The target was the ubiquitin-like domain of the ubiquitin thioesterase Otu1 from Drosophila melanogaster.

Target sequence: FSVKLKSKKGQFIVNDLNEHTTLGELKTKIVQATDIEATQLHVLVGYPPKPLDLSQQQEQRALKAVGINSGETLIVEEKAAPA

Starting minibinder sequence: SEYAELYRSLSPEGKELFERGNMADDFLWTVKMFRDRRSPEEIIAKVRSRFRGMFEYLRERLGERVARFMIRVNRRMLVRLLREEGLDEYANLQ

Here is the predicted structure of the unmutated complex.
């Protein structure tokens, strides 16, 4: 299945996802598409946009388990600086 | 244009959210991804739910007036895009 990434650099389609794809694998594809460093990624999922937990604890989870399905739109940003 | 004038009136946070609110293309893509797997009614219900959630999100951050405007514009744009793609059945359900 496929998802759309929206970033300041443009829009990208990530193809060939399946029920076995992990969040860590998606994170790598996002870094490759956007050139945003993995440690600086802030990803919002759906409408309304909700933050996606990209911590190491979640990286082995399947995309379906974290609420990412076919046709989903992901907003990809650099992290805002903490206060 | 109307978009440009509204855009200029927004705070920096508002401008970011306005750009994020370019949702019509995303919803068209969702319709196209699901048209062979779901009924038109199910797909449109999903789209309506997304517009409702986005309205609440924008209202909280930009106020009701801006939120209503953004949703109205994106809904009209989605209808136009659906008709251009030959998906009139979905456009008529909006």
């Amino acid at each position: 299945f496929s998802v759309k990434l929206k970033s300041k650099k443009g829009q990208f389609i990530v193809n060939d996802l399946n029920e076995h794809t992990t969040l860590g694998e998606l994170k790598t594809k996002i870094v490759q598409a956007t050139d945003i460093e993995a440690t600086q990624l802030h990803v919002l999922v759906g409408y309304p946009p909700k933050p996606l937990d990209l911590s190491q604890q979640q990286e082995q989870r399947a995309l379906k388990a974290v609420g990412i399905n076919s046709g989903e739109t992901l907003i990809v940003e650099e992290k805002a600086a903490p206060a | 244009s109307e978009y440009a004038e509204l855009y200029r009136s927004l705070s920096p946070e508002g401008k970011e959210l306005f750009e994020r609110g370019n949702m019509a293309d995303d919803f068209l893509w969702t319709v196209k991804m699901f048209r062979d797997r779901r009924s038109p009614e199910e797909i449109i219900a999903k789209v309506r739910s997304r517009f409702r959630g986005m309205f609440e999100y924008l209202r909280e951050r930009l106020g009701e007036r801006v939120a209503r405007f953004m949703i109205r514009v994106n809904r009209r744009m989605l209808v136009r895009l659906l008709r251009e793609e030959g998906l009139d059945e979905y456009a008529n359900l909006q």

Every structure here was computed, and every verdict on binding came from a prediction rather than a measurement.

## Mutant 1: W29F

The first swap, W29F, left predicted affinity essentially unchanged. It put a smaller aromatic ring on the binder's third helix, but neither version could be placed reliably on the target, so there were no contacts to compare. The starting design remained the baseline.

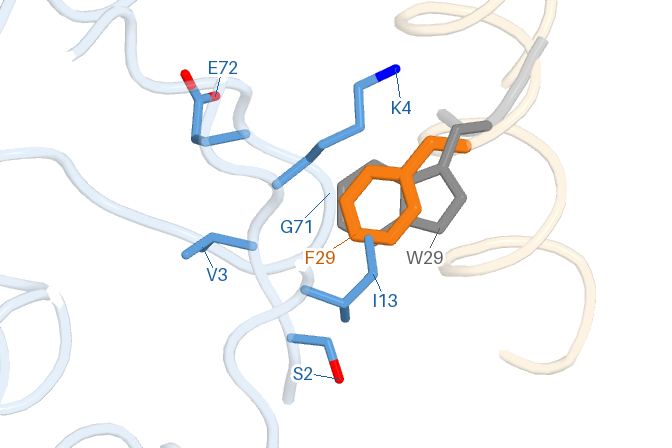
W29F is shown with the old side chain in gray, the new one in orange, and target residues Ser2, Val3, Lys4, Ile13, Gly71 and Glu72 in blue. Here and below, any dashes link polar atoms that lie close in one sampled model; the discussion ignores those that don't recur across predictions.

## Mutant 2: E16S

With E16S, predicted affinity stayed about level. A small, neutral serine replaced an acid on the binder's second helix, yet the arrangement of the complex was still uncertain. The swap was not kept.

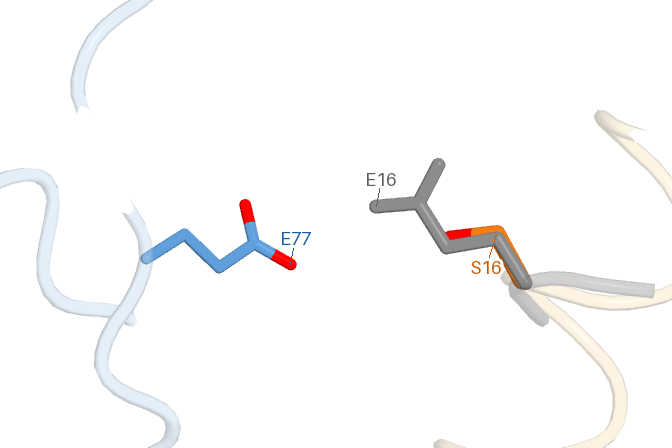
E16S is shown with the target's Glu77.

## Mutant 3: M33E

Next came M33E, and predicted affinity increased. The binder now had a credible position on the target, although its new Glu33, on the third helix, only brushed the target's loop residue Ser70. So faint a contact did not explain the result, but a polar side chain may have suited that loop better than an oily methionine. This mutant became the baseline.

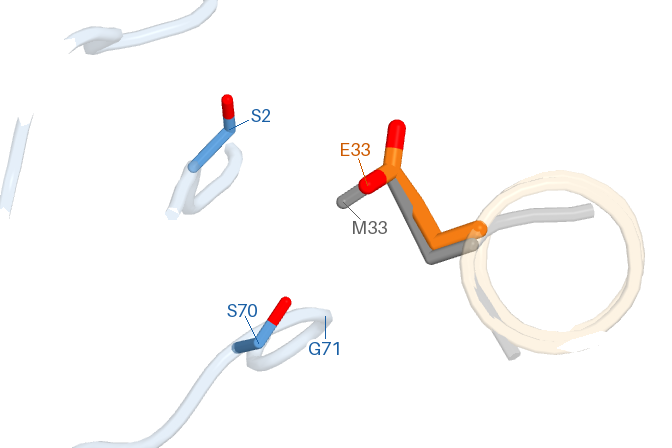
M33E appears alongside target residues Ser2, Ser70 and Gly71.

## Mutant 4: F34Q

F34Q brought a predicted gain. On the binder's third helix, Phe34 had rested against the target's Ser70, whereas glutamine hydrogen-bonded to that residue's backbone. Next door, the binder's Glu33 also picked up a hydrogen bond to Ser70, while its Trp29 lost contact with the target's Val3. The loop seemed to prefer polar partners to a ring that merely covered it. The swap was carried forward.

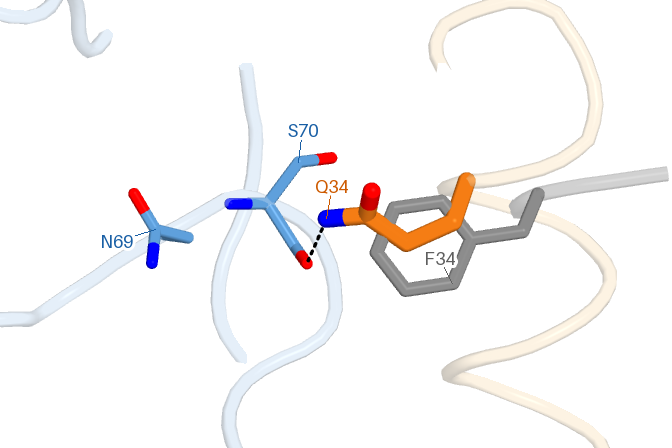
F34Q is drawn with the target's Asn69 and Ser70.

## Mutant 5: W29F

W29F was tried again on this baseline, and predicted affinity increased. The binder's Trp29 had lain against the target's Ser2, Lys4, Ile13 and Gly71. Phenylalanine kept those contacts and added the strand residue Val3, suggesting that the smaller ring settled more neatly into the patch.

The same swap had made no difference when the binder lacked a settled position, so its value depended on the surrounding sequence. Phe29 joined the baseline.

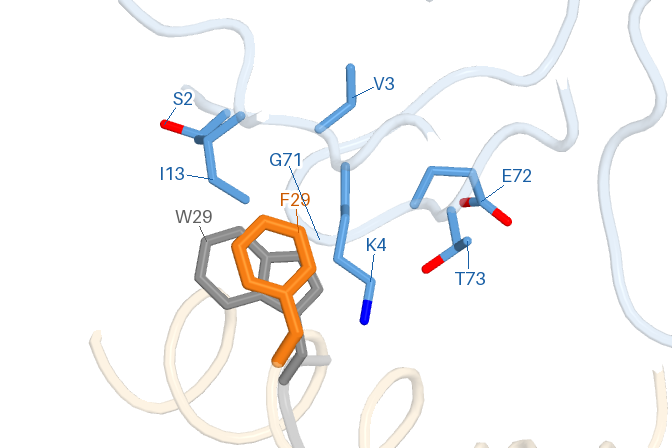
W29F is seen among target residues Ser2, Val3, Lys4, Ile13, Gly71, Glu72 and Thr73.

## Mutant 6: F29T

F29T produced a large predicted loss. The binder's Phe29 had spanned the target patch around Val3, Ile13 and Gly71, and with threonine there the complex could no longer be modelled with confidence. A short, partly polar side chain probably could not replace the ring's broad surface. The baseline kept Phe29.

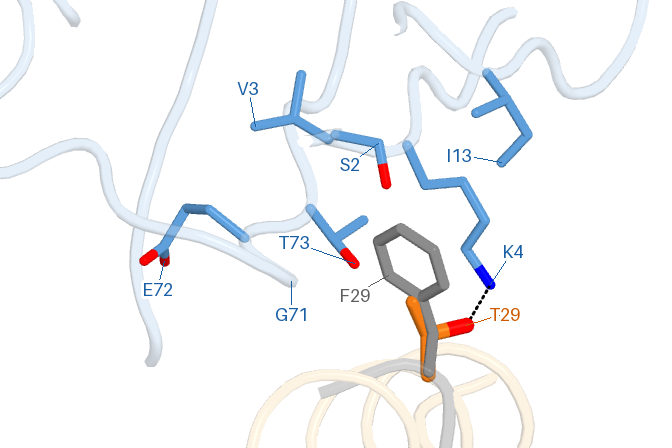
F29T is shown with target residues including Ser2, Val3, Lys4, Ile13 and Gly71.

## Mutant 7: F27Y

Predicted affinity decreased with F27Y. Both rings, projecting from the binder's third helix, leaned on the target's loop residue Tyr47, but in the mutant the binder's neighboring Asp26 lost its hydrogen bond and packing with that tyrosine. The added hydroxyl may have been awkward to accommodate, though the contacts alone did not establish the cause. The swap was dropped.

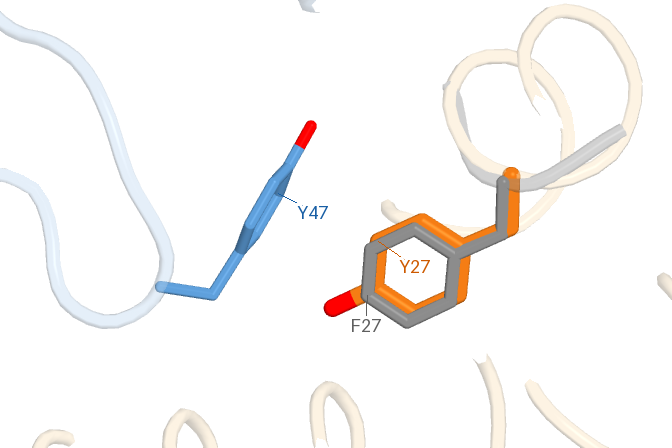
F27Y appears beside the target's Tyr47.

## Mutant 8: N22Q

For N22Q, the result was a predicted gain. This binder residue sat in the loop before the third helix and hydrogen-bonded to the target's Lys6 through its own backbone, both before and after the side chain was lengthened. No new contact accounted for the improvement.

The binder's Asp26 again lost its hydrogen bond and packing with the target's Tyr47, so those contacts appeared dispensable, and a doubtful explanation for the previous mutant. Gln22 entered the baseline.

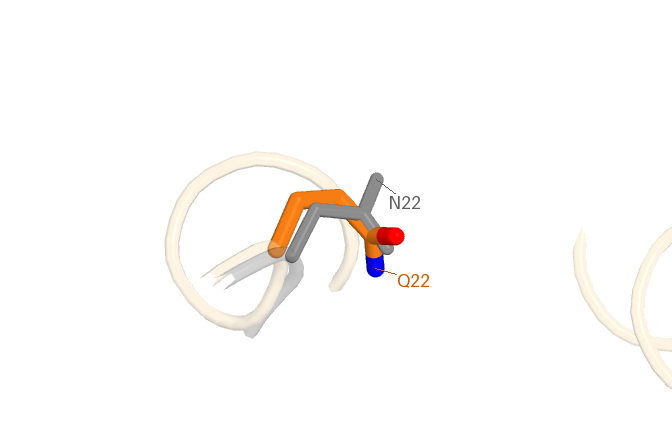
N22Q is shown alone, with no target residue near enough to be drawn.

## Mutant 9: E16D

E16D led to a predicted loss. The binder's Glu16 had been close to the target's Glu77, one negative charge facing another, and the shorter aspartate made no consistent contact with the target. Separating like charges would ordinarily be expected to help, so the contacts left this result unexplained. Glu16 stayed.

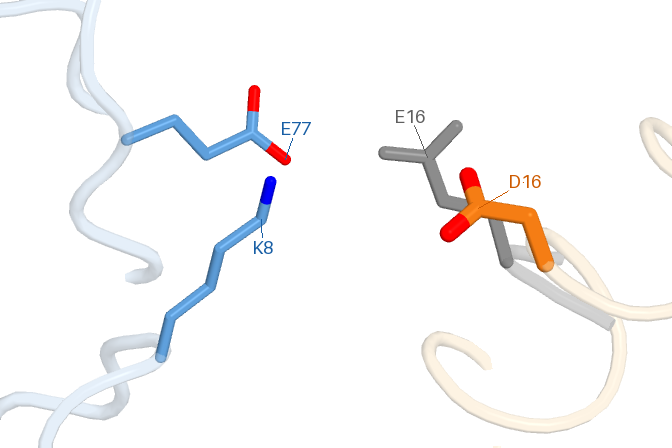
E16D is drawn with target residues Lys8 and Glu77.

## Mutant 10: R37F

After R37F, predicted affinity decreased. From the loop following the binder's third helix, Arg37 had lain along the target's Ser70 and hydrogen-bonded to it. Phenylalanine found no lasting partner, and a regained hydrogen bond between the binder's Asp26 and the target's Tyr47 did not compensate. Arginine's reach and polar tip were probably what suited this position, and the baseline retained it.

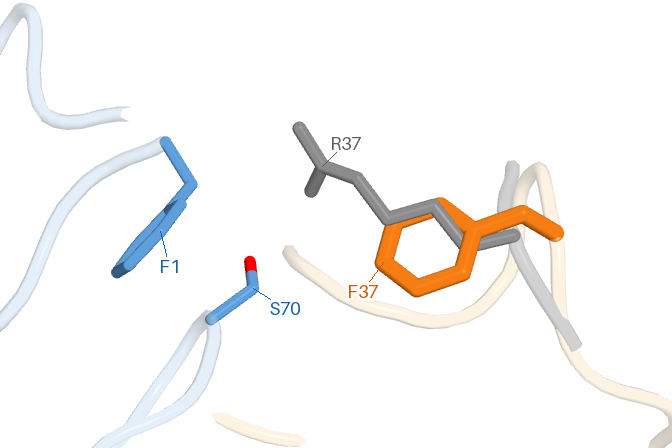
R37F is shown with the target's Phe1 and Ser70.

## Mutant 11: E33L

The swap E33L gave a large predicted loss. In this baseline, the binder's Glu33 hydrogen-bonded to the backbone of the target's Ser2, bonded to Ser70 through its own backbone, and pressed against Gly71. Leucine touched Ser70 and Gly71 but made neither hydrogen bond, although the binder's Asp26 again bonded to the target's Tyr47.

Both methionine and leucine had now fared worse than glutamate, which pointed to a need for hydrogen bonding here. Glu33 remained in place.

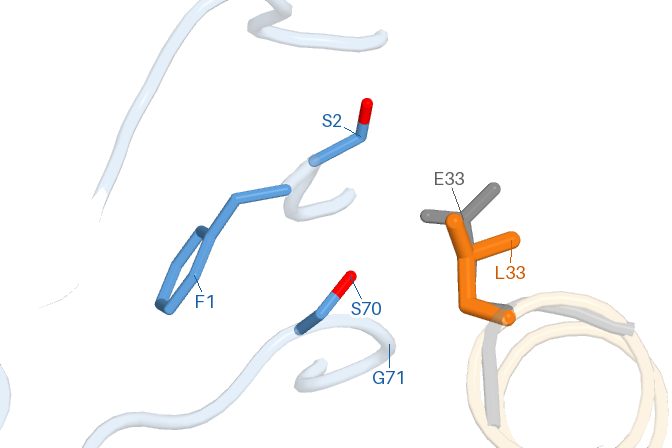
E33L appears among target residues Phe1, Ser2, Ser70 and Gly71.

## Mutant 12: F27L

With F27L, predicted affinity increased. The binder's Phe27 had sat against the target's Tyr47, which leucine hardly reached. However, the binder's Met23 now made contact with that tyrosine, and its Asp26 settled against the target's Lys4. Removing the bulky ring may have let the neighbors fit better, a reading consistent with the poorer showing of the still larger tyrosine. This mutant became the baseline.

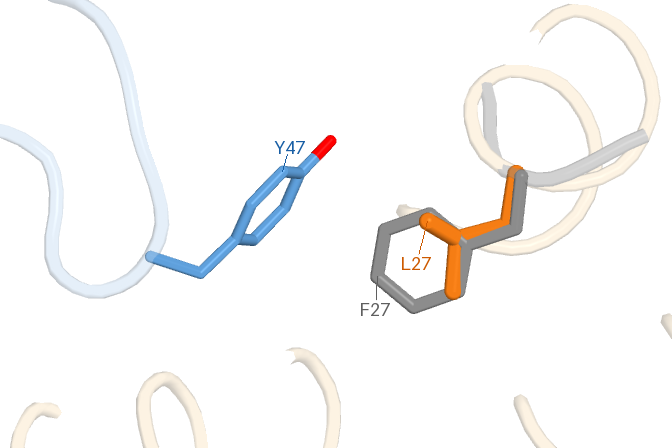
F27L is drawn next to the target's Tyr47.

## Mutant 13: D26I

D26I sharply decreased predicted affinity. From the third helix, the binder's Asp26 had formed salt bridges with Lys4 and Lys6 on a target strand, while nestling against both and against Thr73. Isoleucine touched Lys6, Tyr47 and Thr73 but had no charge to offer.

The binder's Asp25 took up a salt bridge with Lys6, which was not enough, and its Glu33 lost the hydrogen bond to the target's Ser2 backbone. An acid placed to meet both lysines appeared to be important, and the baseline kept Asp26.

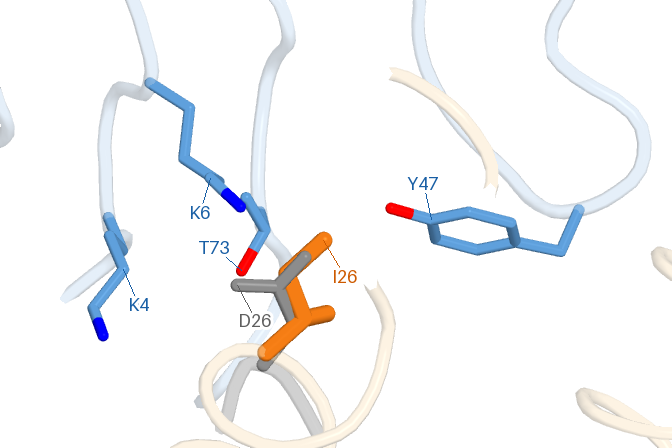
D26I is shown with target residues Lys4, Lys6, Tyr47 and Thr73.

## Mutant 14: Q34I

Q34I came out as a predicted loss. Isoleucine lay against the target's Ser70 but could not make glutamine's hydrogen bond to its backbone, and the binder's Arg37 lost its packing there too. New contacts from the binder's Asp26 and Thr30, to the target's Tyr47 and Gly71 respectively, did not make up the difference. As with phenylalanine, a nonpolar residue at position 34 seemed a poor match for this loop. Gln34 stayed.

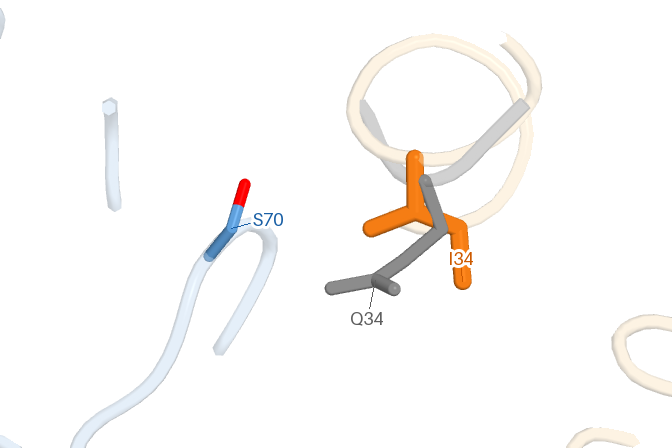
Q34I appears with the target's Ser70.

## Mutant 15: L27A

Predicted affinity held about steady with L27A. The binder's Leu27 had only grazed the target's Tyr47, and alanine had no persistent contact at all. This suggested that leucine's advantage had come from removing the aromatic ring, more than from any contact of its own. The baseline continued with Leu27.

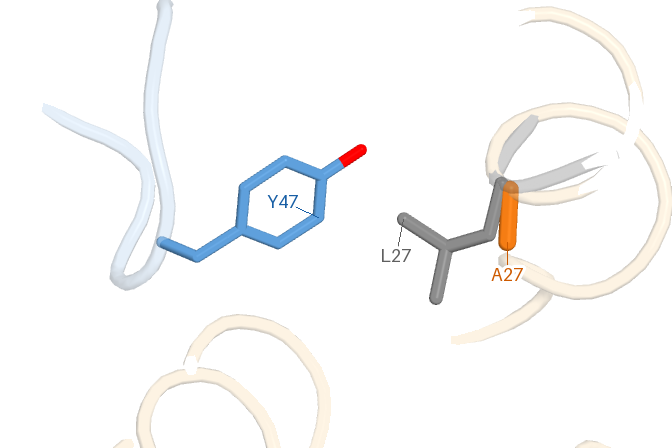
L27A is shown with the target's Tyr47.

## Mutant 16: G53L

G53L made no appreciable difference to predicted affinity. On the binder's fourth helix, Gly53 had skimmed the target's Tyr47 and Pro48, and leucine made fuller contact with Tyr47. Meanwhile the binder's Arg20 gained contact with the target's Pro49, and its Asp26 lost packing against Lys4. These changes may have offset one another, and the swap was not adopted.

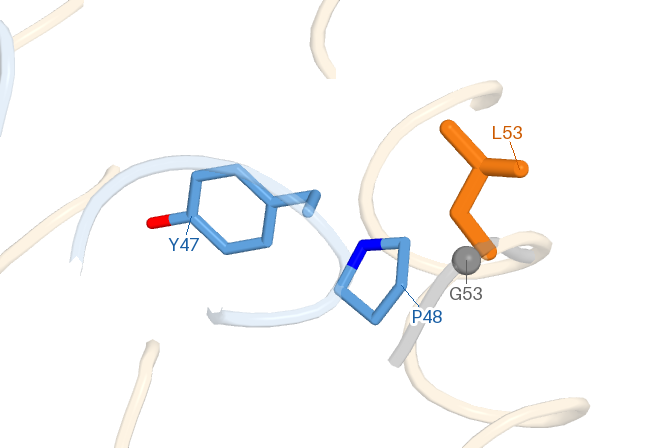
G53L is drawn with target residues Tyr47 and Pro48.

## Mutant 17: R20L

R20L resulted in a predicted loss. On the second helix, the binder's Arg20 had done two jobs, lying across the target's strand residues Leu44 and Ile75 and forming a salt bridge with Glu77. Leucine kept only the Ile75 contact.

Elsewhere, the binder's Asp26 and Met54 gained contacts with the target's Tyr47 and Pro48 respectively, its Glu16 was no longer close to Glu77, and its Glu33 lost the bond to Ser2. Arginine's combination of a long hydrocarbon stem and a charged tip probably matched this mixed surface better, and it was retained.

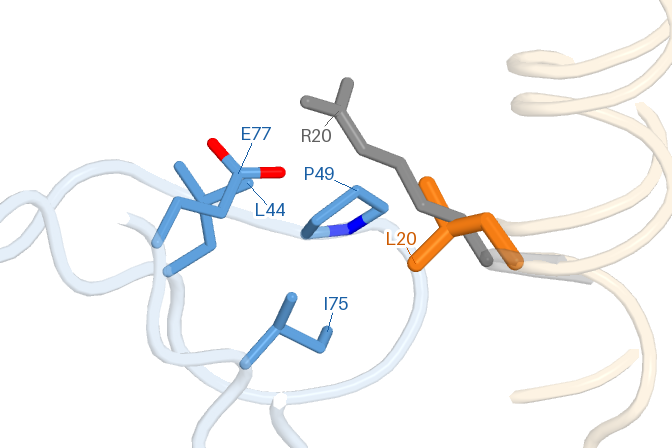
R20L is seen among target residues Leu44, Pro49, Ile75 and Glu77.

## Mutant 18: F29A

With F29A, predicted affinity decreased steeply. The swap removed the binder's ring from the target's Ser2, Val3, Lys4, Ile13 and Gly71, and no dependable arrangement of the complex remained. Nonpolar alanine thus behaved like threonine, suggesting that lost side-chain surface was the problem they shared. The baseline was unchanged.

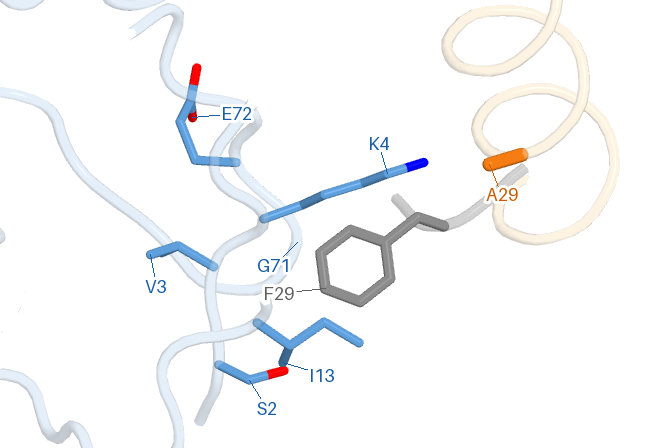
F29A is shown with target residues Ser2, Val3, Lys4, Ile13, Gly71 and Glu72.

## What the predictions favored

The best design of the series was mutant 12, which carried N22Q/F27L/W29F/M33E/F34Q and showed a large predicted gain over the start.

Final sequence: SEYAELYRSLSPEGKELFERGQMADDLLFTVKEQRDRRSPEEIIAKVRSRFRGMFEYLRERLGERVARFMIRVNRRMLVRLLREEGLDEYANLQ

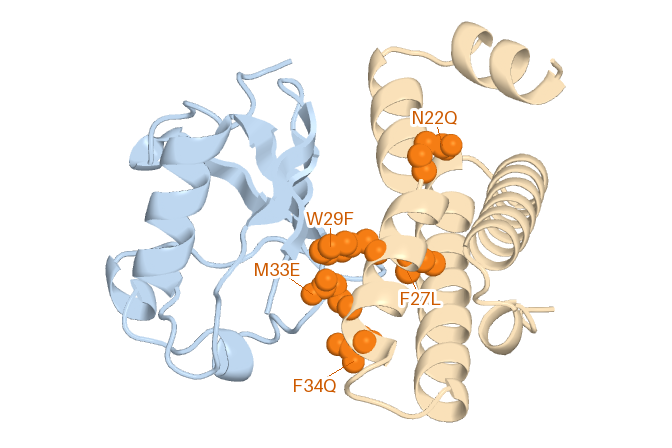
The whole final complex is shown with the target in pale blue, the binder in pale orange, and the side chains of N22Q/F27L/W29F/M33E/F34Q as orange spheres.

The binder's third helix carried the core of the modelled interface. There the predictions favored phenylalanine at position 29 to cover the target patch around Val3 and Ile13, aspartate at 26 to pair with Lys4 and Lys6, and glutamate at 33 to hydrogen-bond with Ser2 and Ser70. The largest predicted losses came at these positions.

Around that core, they favored hydrogen-bonding partners for the target's Ser70 loop, namely the binder's Gln34 and Arg37, and a long, positively charged residue at 20 for the target's Leu44, Ile75 and Glu77. Binder position 27 did best with leucine or alanine, while Gln22 and Glu16 outranked their shorter counterparts for reasons the contacts did not reveal. The binder's Thr30 bonded to the target's Gly71 backbone, and its Met23, Arg50, Met54 and Tyr57 lined the target loop from Tyr47 to Pro49, with Arg50 also pairing with Glu72, but none of these was varied.

The predictions argued against small side chains at binder position 29, aromatic rings at 27, and hydrophobic replacements at 20, 26, 33, 34 and 37. They favored a binder that laid one well-fitted ring on this target and surrounded it with matching charges and hydrogen bonds.